The target was an HxlR family transcriptional regulator from Streptomyces.

Target sequence: MLLAHGQAAVHRQDLETLDLVGDKWSMLVIGALAVGDARCSDLDTTIPAISRRMLTLTLKRLQRSGLVDRTAYAEVPPRVEYSLTGLGASLLSAIEPLAAWSAEQRTEIRRHQDAYDMSATRST

Starting binder: PLPAFLRSLLSGLDPDERSELMRAASRFISAFANLDASDDDFVDAYEALFDWFRAVRRFKRSAARRA

A model of the two together, with the target as the first chain:
């Protein structure tokens, strides 16, 4: 009982986390901030086709999850900058081995796929 | 156009390094901006993301050394 309900709850939480990783706007913002701190206007000019509204929503989502920090400097006019947090950088580090594995194994995986596809057609 | 926050990093790189960084940036941005329903696009997008991330880390050290 606990394992089944706990597994389902953990699986749903994992899907929500993976939804963030699979969100193109989130990944574009994180990648841009990997260079250094940026203002919203810098991100807007860097990321083609993102609307200012979508950029703002994306930054709020990332800030809510602790992946991005927002710093407001008390200046005239006020200046706001965004930065990738240690948690945000650790997310990239956690995904990087999987991406590297996929790139390194692409040829071998393709070979197995081709062999399977040939086997699937042999019954005809 | 070239984003302002990349300008500092680029100023510390030689022309070959700048070209490599800009190519990695272009691949990363294009791969995610053009994501479609295709599974191959998703794999290619993440490969471009981590090529970009590794390039940024490597070239930050190079730019700091020359600045």
């Amino acid at each position: 009982m606990l394992l089944a309900h706990g597994q389902a709850a953990v699986h749903r939480q994992d899907l929500e986390t993976l939804d963030l990783v699979g969100d193109k706007w989130s990944m574009l913002v994180i990648g841009a901030l990997a260079v250094g701190d940026a203002r919203c206007s810098d991100l807007d000019t860097t990321i083609p086709a993102i609307s200012r509204r979508m950029l703002t929503l994306t930054l709020k989502r990332l800030q809510r999850s602790g992946l991005v920090d927002r710093t407001a400097y008390a200046e005239v006019p006020p200046r706001v900058e965004y930065s990738l947090t240690g948690l945000g950088a650790s997310l990239l580090s956690a995904i990087e081995p999987l991406a590297a594995w996929s790139a390194e194994q692409r040829t071998e995986i393709r070979r197995h796929q081709d062999a399977y596809d040939m086997s699937a057609t042999r019954s005809t | 156009p070239l984003p302002a926050f990349l300008r500092s990093l680029l100023s510390g790189l030689d022309p070959d390094e700048r070209s490599e960084l800009m190519r990695a940036a272009s691949r990363f941005i294009s791969a995610f901006a053009n994501l479609d329903a295709s599974d191959d696009d998703f794999v290619d997008a993440y490969e471009a993301l981590f090529d970009w991330f590794r390039a940024v880390r490597r070239f930050k050290r190079s730019a700091a050394r020359r600045a």

All structures were predicted, and every effect came from comparing modelled interfaces rather than from measurement.

The first entry was F5P+L9S+F50Y; relative to the starting binder, predicted binding deteriorated. In helix 1, F5 had covered target V35, A38, D42 and T46, while L9 only grazed target V35. In helix 3, F50 had rested against target L92, I95, E96 and A99. The mutant could not be placed reliably, so no substitution could be singled out. The starting binder remained the parent, the best design so far and the basis for the next mutant.

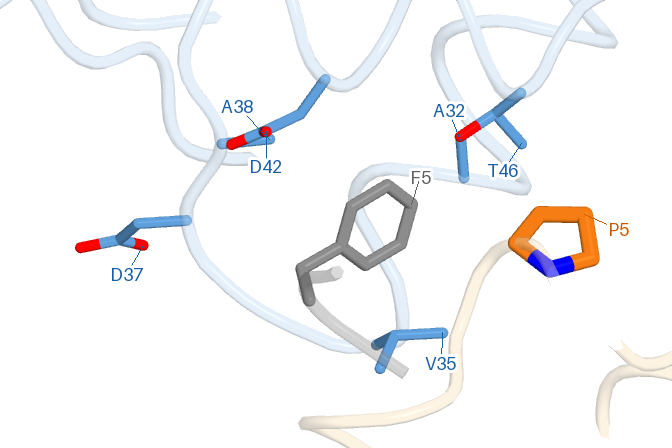
F5P overlaid on the parent's pose, with the old side chain gray, the new one orange and target residues, including V35, D42 and T46, blue. Here and below, any dashes link polar atoms that lie close in one sampled model; the discussion ignores those that don't recur across predictions.

The F50R change was roughly neutral for predicted binding and was not kept. Arginine lay against target A99 and A100, giving up target L92, I95 and E96, and binder F53 lost target A34. The long aliphatic stem of arginine may have replaced enough of the ring's packing in this background.

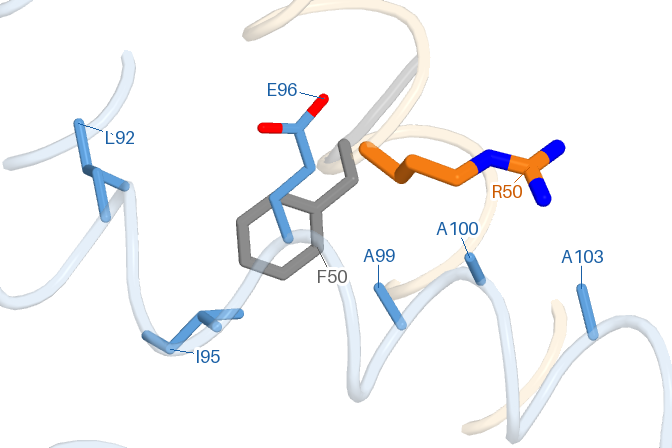
F50R among target L92, I95, E96, A99 and A100.

For K60H, the computed call was worse. The helix 3 lysine had leaned on target V35 and hydrogen bonded to the backbone of target A34 and V35. The shorter histidine probably reached those carbonyls less easily, although the mutant gave no dependable bound structure in which to check this.

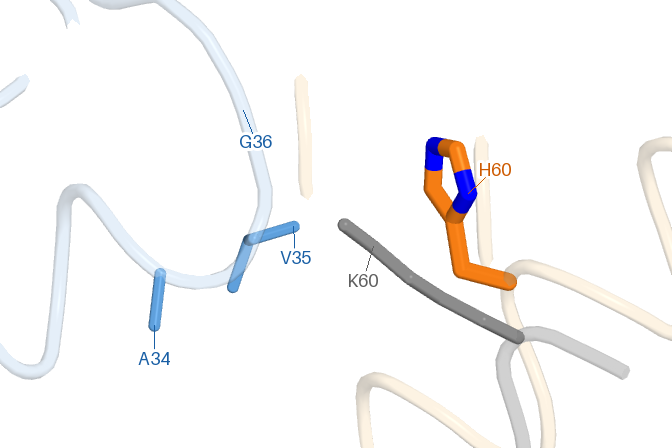
K60H beside target A34, V35 and G36.

F5P+F32W+A33L+V43P was computed against the parent, and the outcome was strongly positive for binding. In helix 2, A33 had scarcely reached the target, whereas L33 nestled against target W25, L28 and P48 and made a backbone hydrogen bond to target K24. W32 kept the phenylalanine's contacts with target K24, M27 and L28. P5 retained only target V35 and D42, and P43 settled against target S102.

Elsewhere, binder Y46 gained target I95 and A99 and binder P3 gained target D42, while binder E47 left target A103 and binder R57 lost its salt bridge to target E96. Extra nonpolar burial by L33 was a plausible contributor, but no substitution was tested alone. All four were carried forward in the new parent.

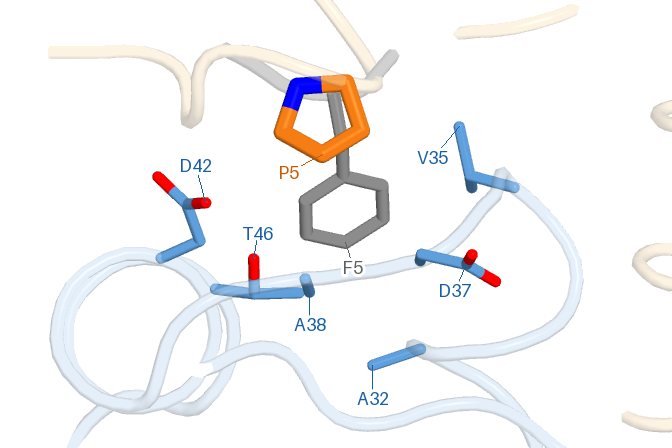
F5P near target V35, A38, D42 and T46.

Against the parent, the I29S+D40Y+L49G+K60S mutant lost on predicted affinity. S29 only brushed target P48, where isoleucine had packed, and S60 gave up the lysine's hydrogen bonds to target A34 and V35. Binder positions 40 and 49 lost contacts that were already marginal. A new salt bridge from binder D36 to target K24 apparently did not make up for the losses, and glycine may also have destabilized helix 3.

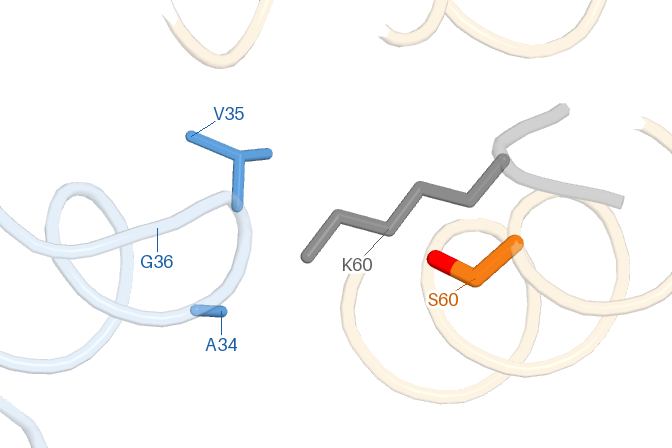
K60S with target A34, V35 and G36.

The next entry was F53V; relative to the parent, predicted binding improved. The helix 3 phenylalanine had pressed against target A34 and L92, which valine hardly reached. Binder R57 regained its salt bridge to target E96, while binder P43 left target S102. The smaller side chain may have let the helix sit more favorably despite less direct packing. V53 became part of the parent.

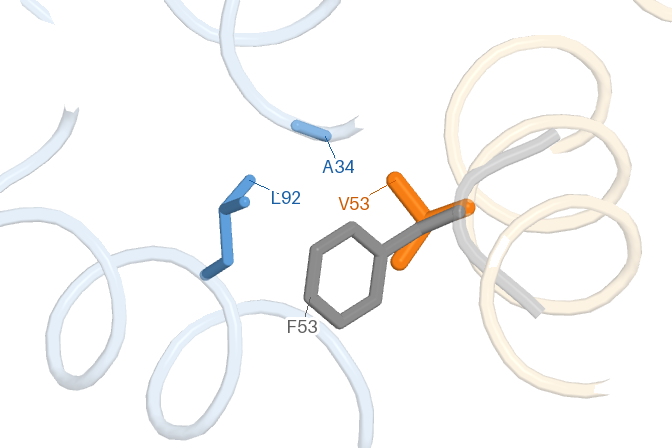
F53V next to target A34 and L92.

The A4V+L33Y+F42L+K60R change hurt predicted binding badly. Y33 kept the backbone hydrogen bond to target K24 but lay against target P48 and A49, abandoning target W25 and L28. L42 lost the phenylalanine's contact with target G22. Meanwhile, V4 reached target D42 and R60 bonded to the backbone of target A34 and V35. The lost packing at binder positions 33 and 42 seemed the likelier cause, though neither was isolated.

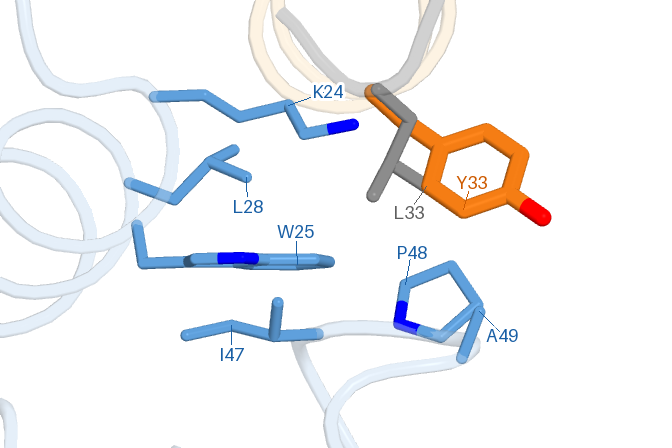
L33Y among target K24, W25, L28, P48 and A49.

For F28H, the computed call was much worse. The helix 2 phenylalanine had lain over target L28 and G31, and histidine made only glancing contact there. Binder L33 also lost its backbone hydrogen bond to target K24. Glycine leaves a shallow hollow on a helix, and this one probably suited a broad nonpolar ring better than a smaller, polar one.

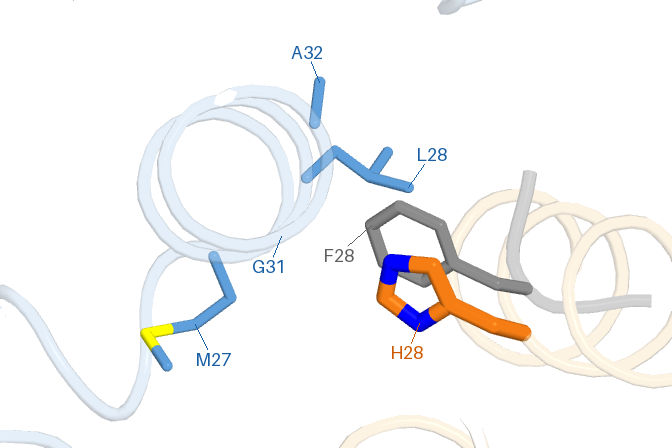
F28H facing target M27, L28, G31 and A32.

P3E+F42Y+L49I+F50L was computed against the parent, with a strongly negative outcome for binding. E3 lost target D42, L50 kept target I95 and E96 but not L92 or A99, and the bridge from binder R57 to target E96 disappeared. These losses may have outweighed the gains, which included a hydrogen bond from Y42 to the backbone of target G22 and packing of I49 against target M27, G31 and L92.

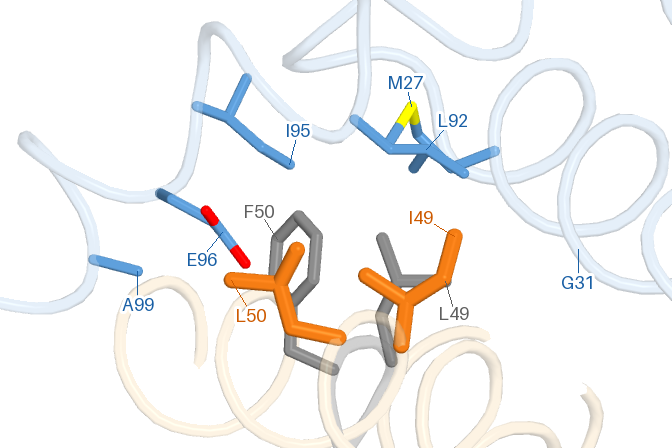
F50L and L49I with target M27, G31, L92, I95, E96 and A99.

Against the parent, the L9F+F42L+Y46W mutant lost heavily on predicted affinity. In helix 3, Y46 had hydrogen bonded to the backbone of target V21 and contacted target V21, M27 and I95. Tryptophan, bulkier and lacking the hydroxyl, kept only the packing with target V21. L42 drew back from target G22, and F9 stayed peripheral. Either of the substitutions at 42 and 46 could have explained the drop.

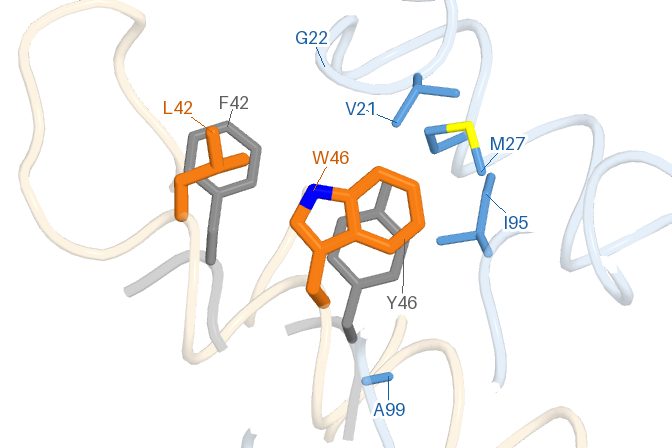
Y46W and F42L near target V21, G22, M27 and I95.

The next entry was P3L+D14R+A37T; relative to the parent, predicted binding improved. All three sites were in loops. Proline had contacted only target D42, whereas L3 also reached target A32 and T46, and binder P1 came to rest on target T45. Positions 14 and 37 had no stable target contact before or after, so the leucine's longer nonpolar reach was the simplest explanation, though unproven. All three passed into the parent.

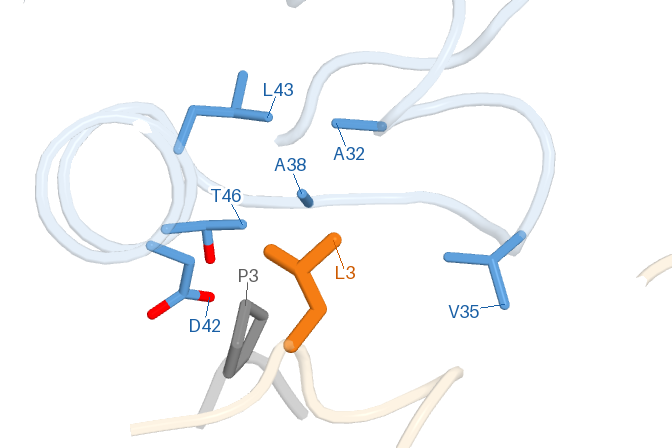
P3L beside target A32, V35, D42 and T46.

The K60H change hurt predicted binding in this parent too. Lysine had packed against target V35 and hydrogen bonded to its backbone, while histidine merely skimmed it. Contacts regained by binder I29 with target P48 and by binder Y46 with target M27 did not compensate, again suggesting that the site favored a long, flexible donor.

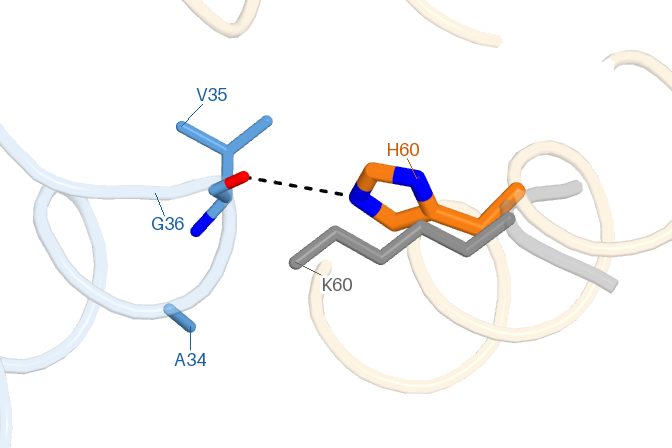
K60H alongside target A34, V35 and G36.

For L3V+E47W+V56M+K60H, the computed call was much worse. In the parent, L3 had covered target A32, D42 and T46, V56 and K60 had both met target V35, and E47 had just reached target R106. The mutant's placement was too uncertain for contacts to explain the result. K60H alone had cost less, so the other substitutions probably added to the damage.

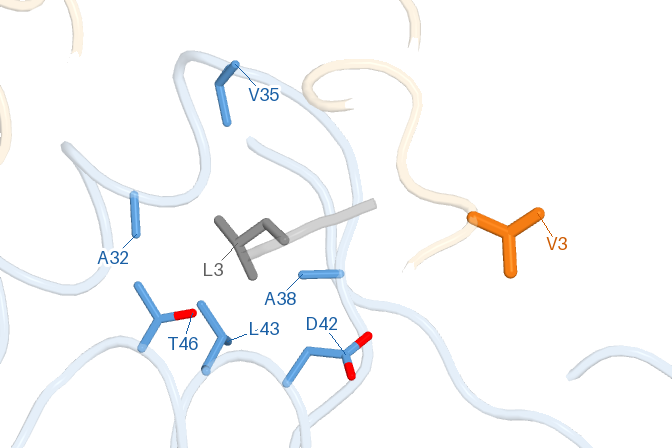
L3V overlaid on the parent's pose, near target A32, V35, D42 and T46.

L2G+F50R+K60H was computed against the parent, and the outcome was strongly negative for binding. R50 kept target E96 and A99 but left the hydrophobic target residues L92 and I95. H60 hydrogen bonded to the backbone of target V35 without packing there, and G2 made only faint contacts. Binder P1 and Y46 lost packing with target T45 and V21, respectively. The drop exceeded that of K60H alone, so either L2G was costly or the earlier tolerance of F50R did not extend to this background.

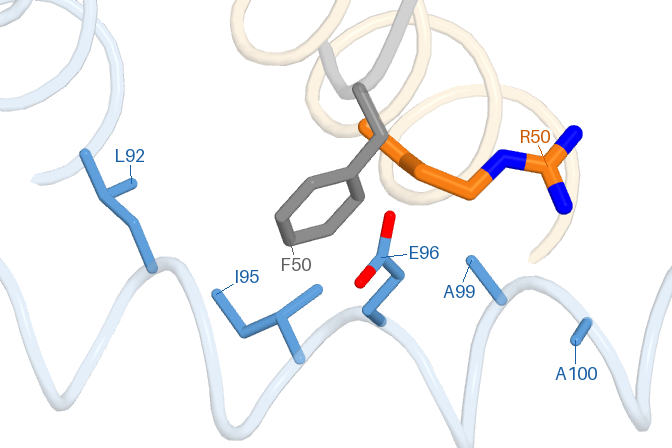
F50R with target L92, I95, E96, A99 and A100.

Against the current parent, the F28H mutant again lost heavily on predicted affinity. Histidine held on to target L28 this time but not target G31, and the backbone hydrogen bond from binder L33 to target K24 broke once more. The repeat suggested that F28 helped seat this stretch of helix 2.

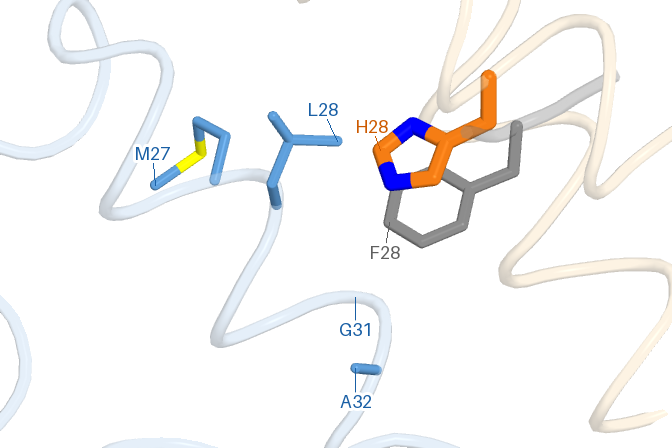
F28H near target M27, L28, G31 and A32.

The next entry was W52H; relative to the parent, predicted binding deteriorated sharply. The helix 3 tryptophan had hydrogen bonded to the backbone of target G31 while covering target G31 and V35. Histidine preserved the bond but lost the packing, and binder P1 left target T45. Binder K60 even gained a hydrogen bond to target A34, so the broad indole surface appeared to supply something that hydrogen bonds could not.

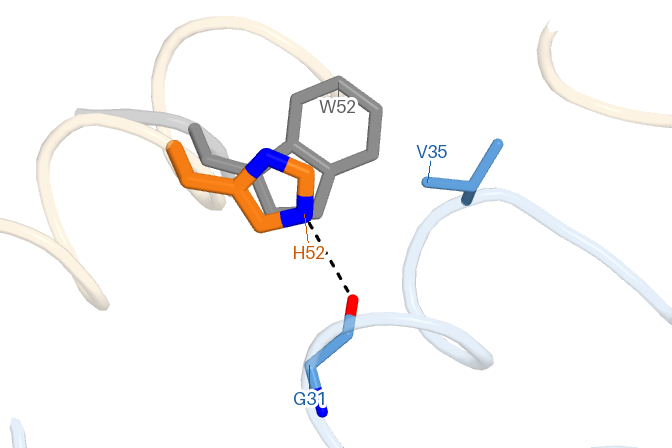
W52H beside target G31 and V35.

The I29V+L33P+F42L change hurt predicted binding severely. L33 had engaged target K24, W25, L28 and P48, F42 had covered target G22, and I29 had made only light contacts. No trustworthy complex emerged for the mutant. Proline lacks an amide hydrogen and may have distorted helix 2, but its effect could not be separated from the others.

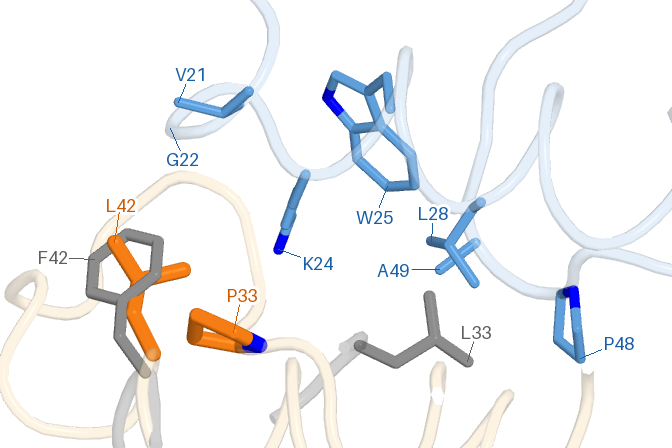
L33P and F42L overlaid on the parent's pose, with target G22, K24, W25, L28 and P48.

The best design overall carried P3L+F5P+D14R+F32W+A33L+A37T+V43P+F53V and was predicted to bind far better than the starting binder.

Final binder: PLLAPLRSLLSGLRPDERSELMRAASRFISAWLNLDTSDDDFPDAYEALFDWVRAVRRFKRSAARRA

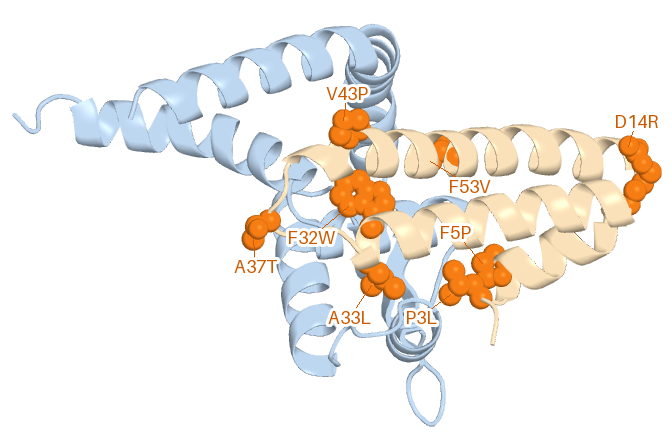
The final complex, with the target pale blue, the binder pale orange and side chains that differ from the start as orange spheres.

The predictions favored large nonpolar side chains along the target helix from K24 to V35. Single substitutions gave the clearest support to binder F28, a ring over target L28 and G31, to binder W52, which both packed and hydrogen bonded at target G31, and to binder K60, a long donor reaching the backbone of target V35. Histidine was unfavorable at all three. At binder position 53, valine was preferred to the bulkier phenylalanine.

Support for binder L3, W32, L33, F42 and Y46 came only from combined substitutions, which pointed to leucines at 3 and 33, aromatic rings at 32 and 42, and a tyrosine bonded to the backbone of target V21. Binder F50 covered target L92 and I95, although arginine was tolerated there in the starting background. The best model also held salt bridges from binder D44 to target R106 and from binder R54 and R57 to target E96, none tested directly. Beyond the histidines, the predictions argued more tentatively against F42L, Y46W, and tyrosine or proline at binder position 33.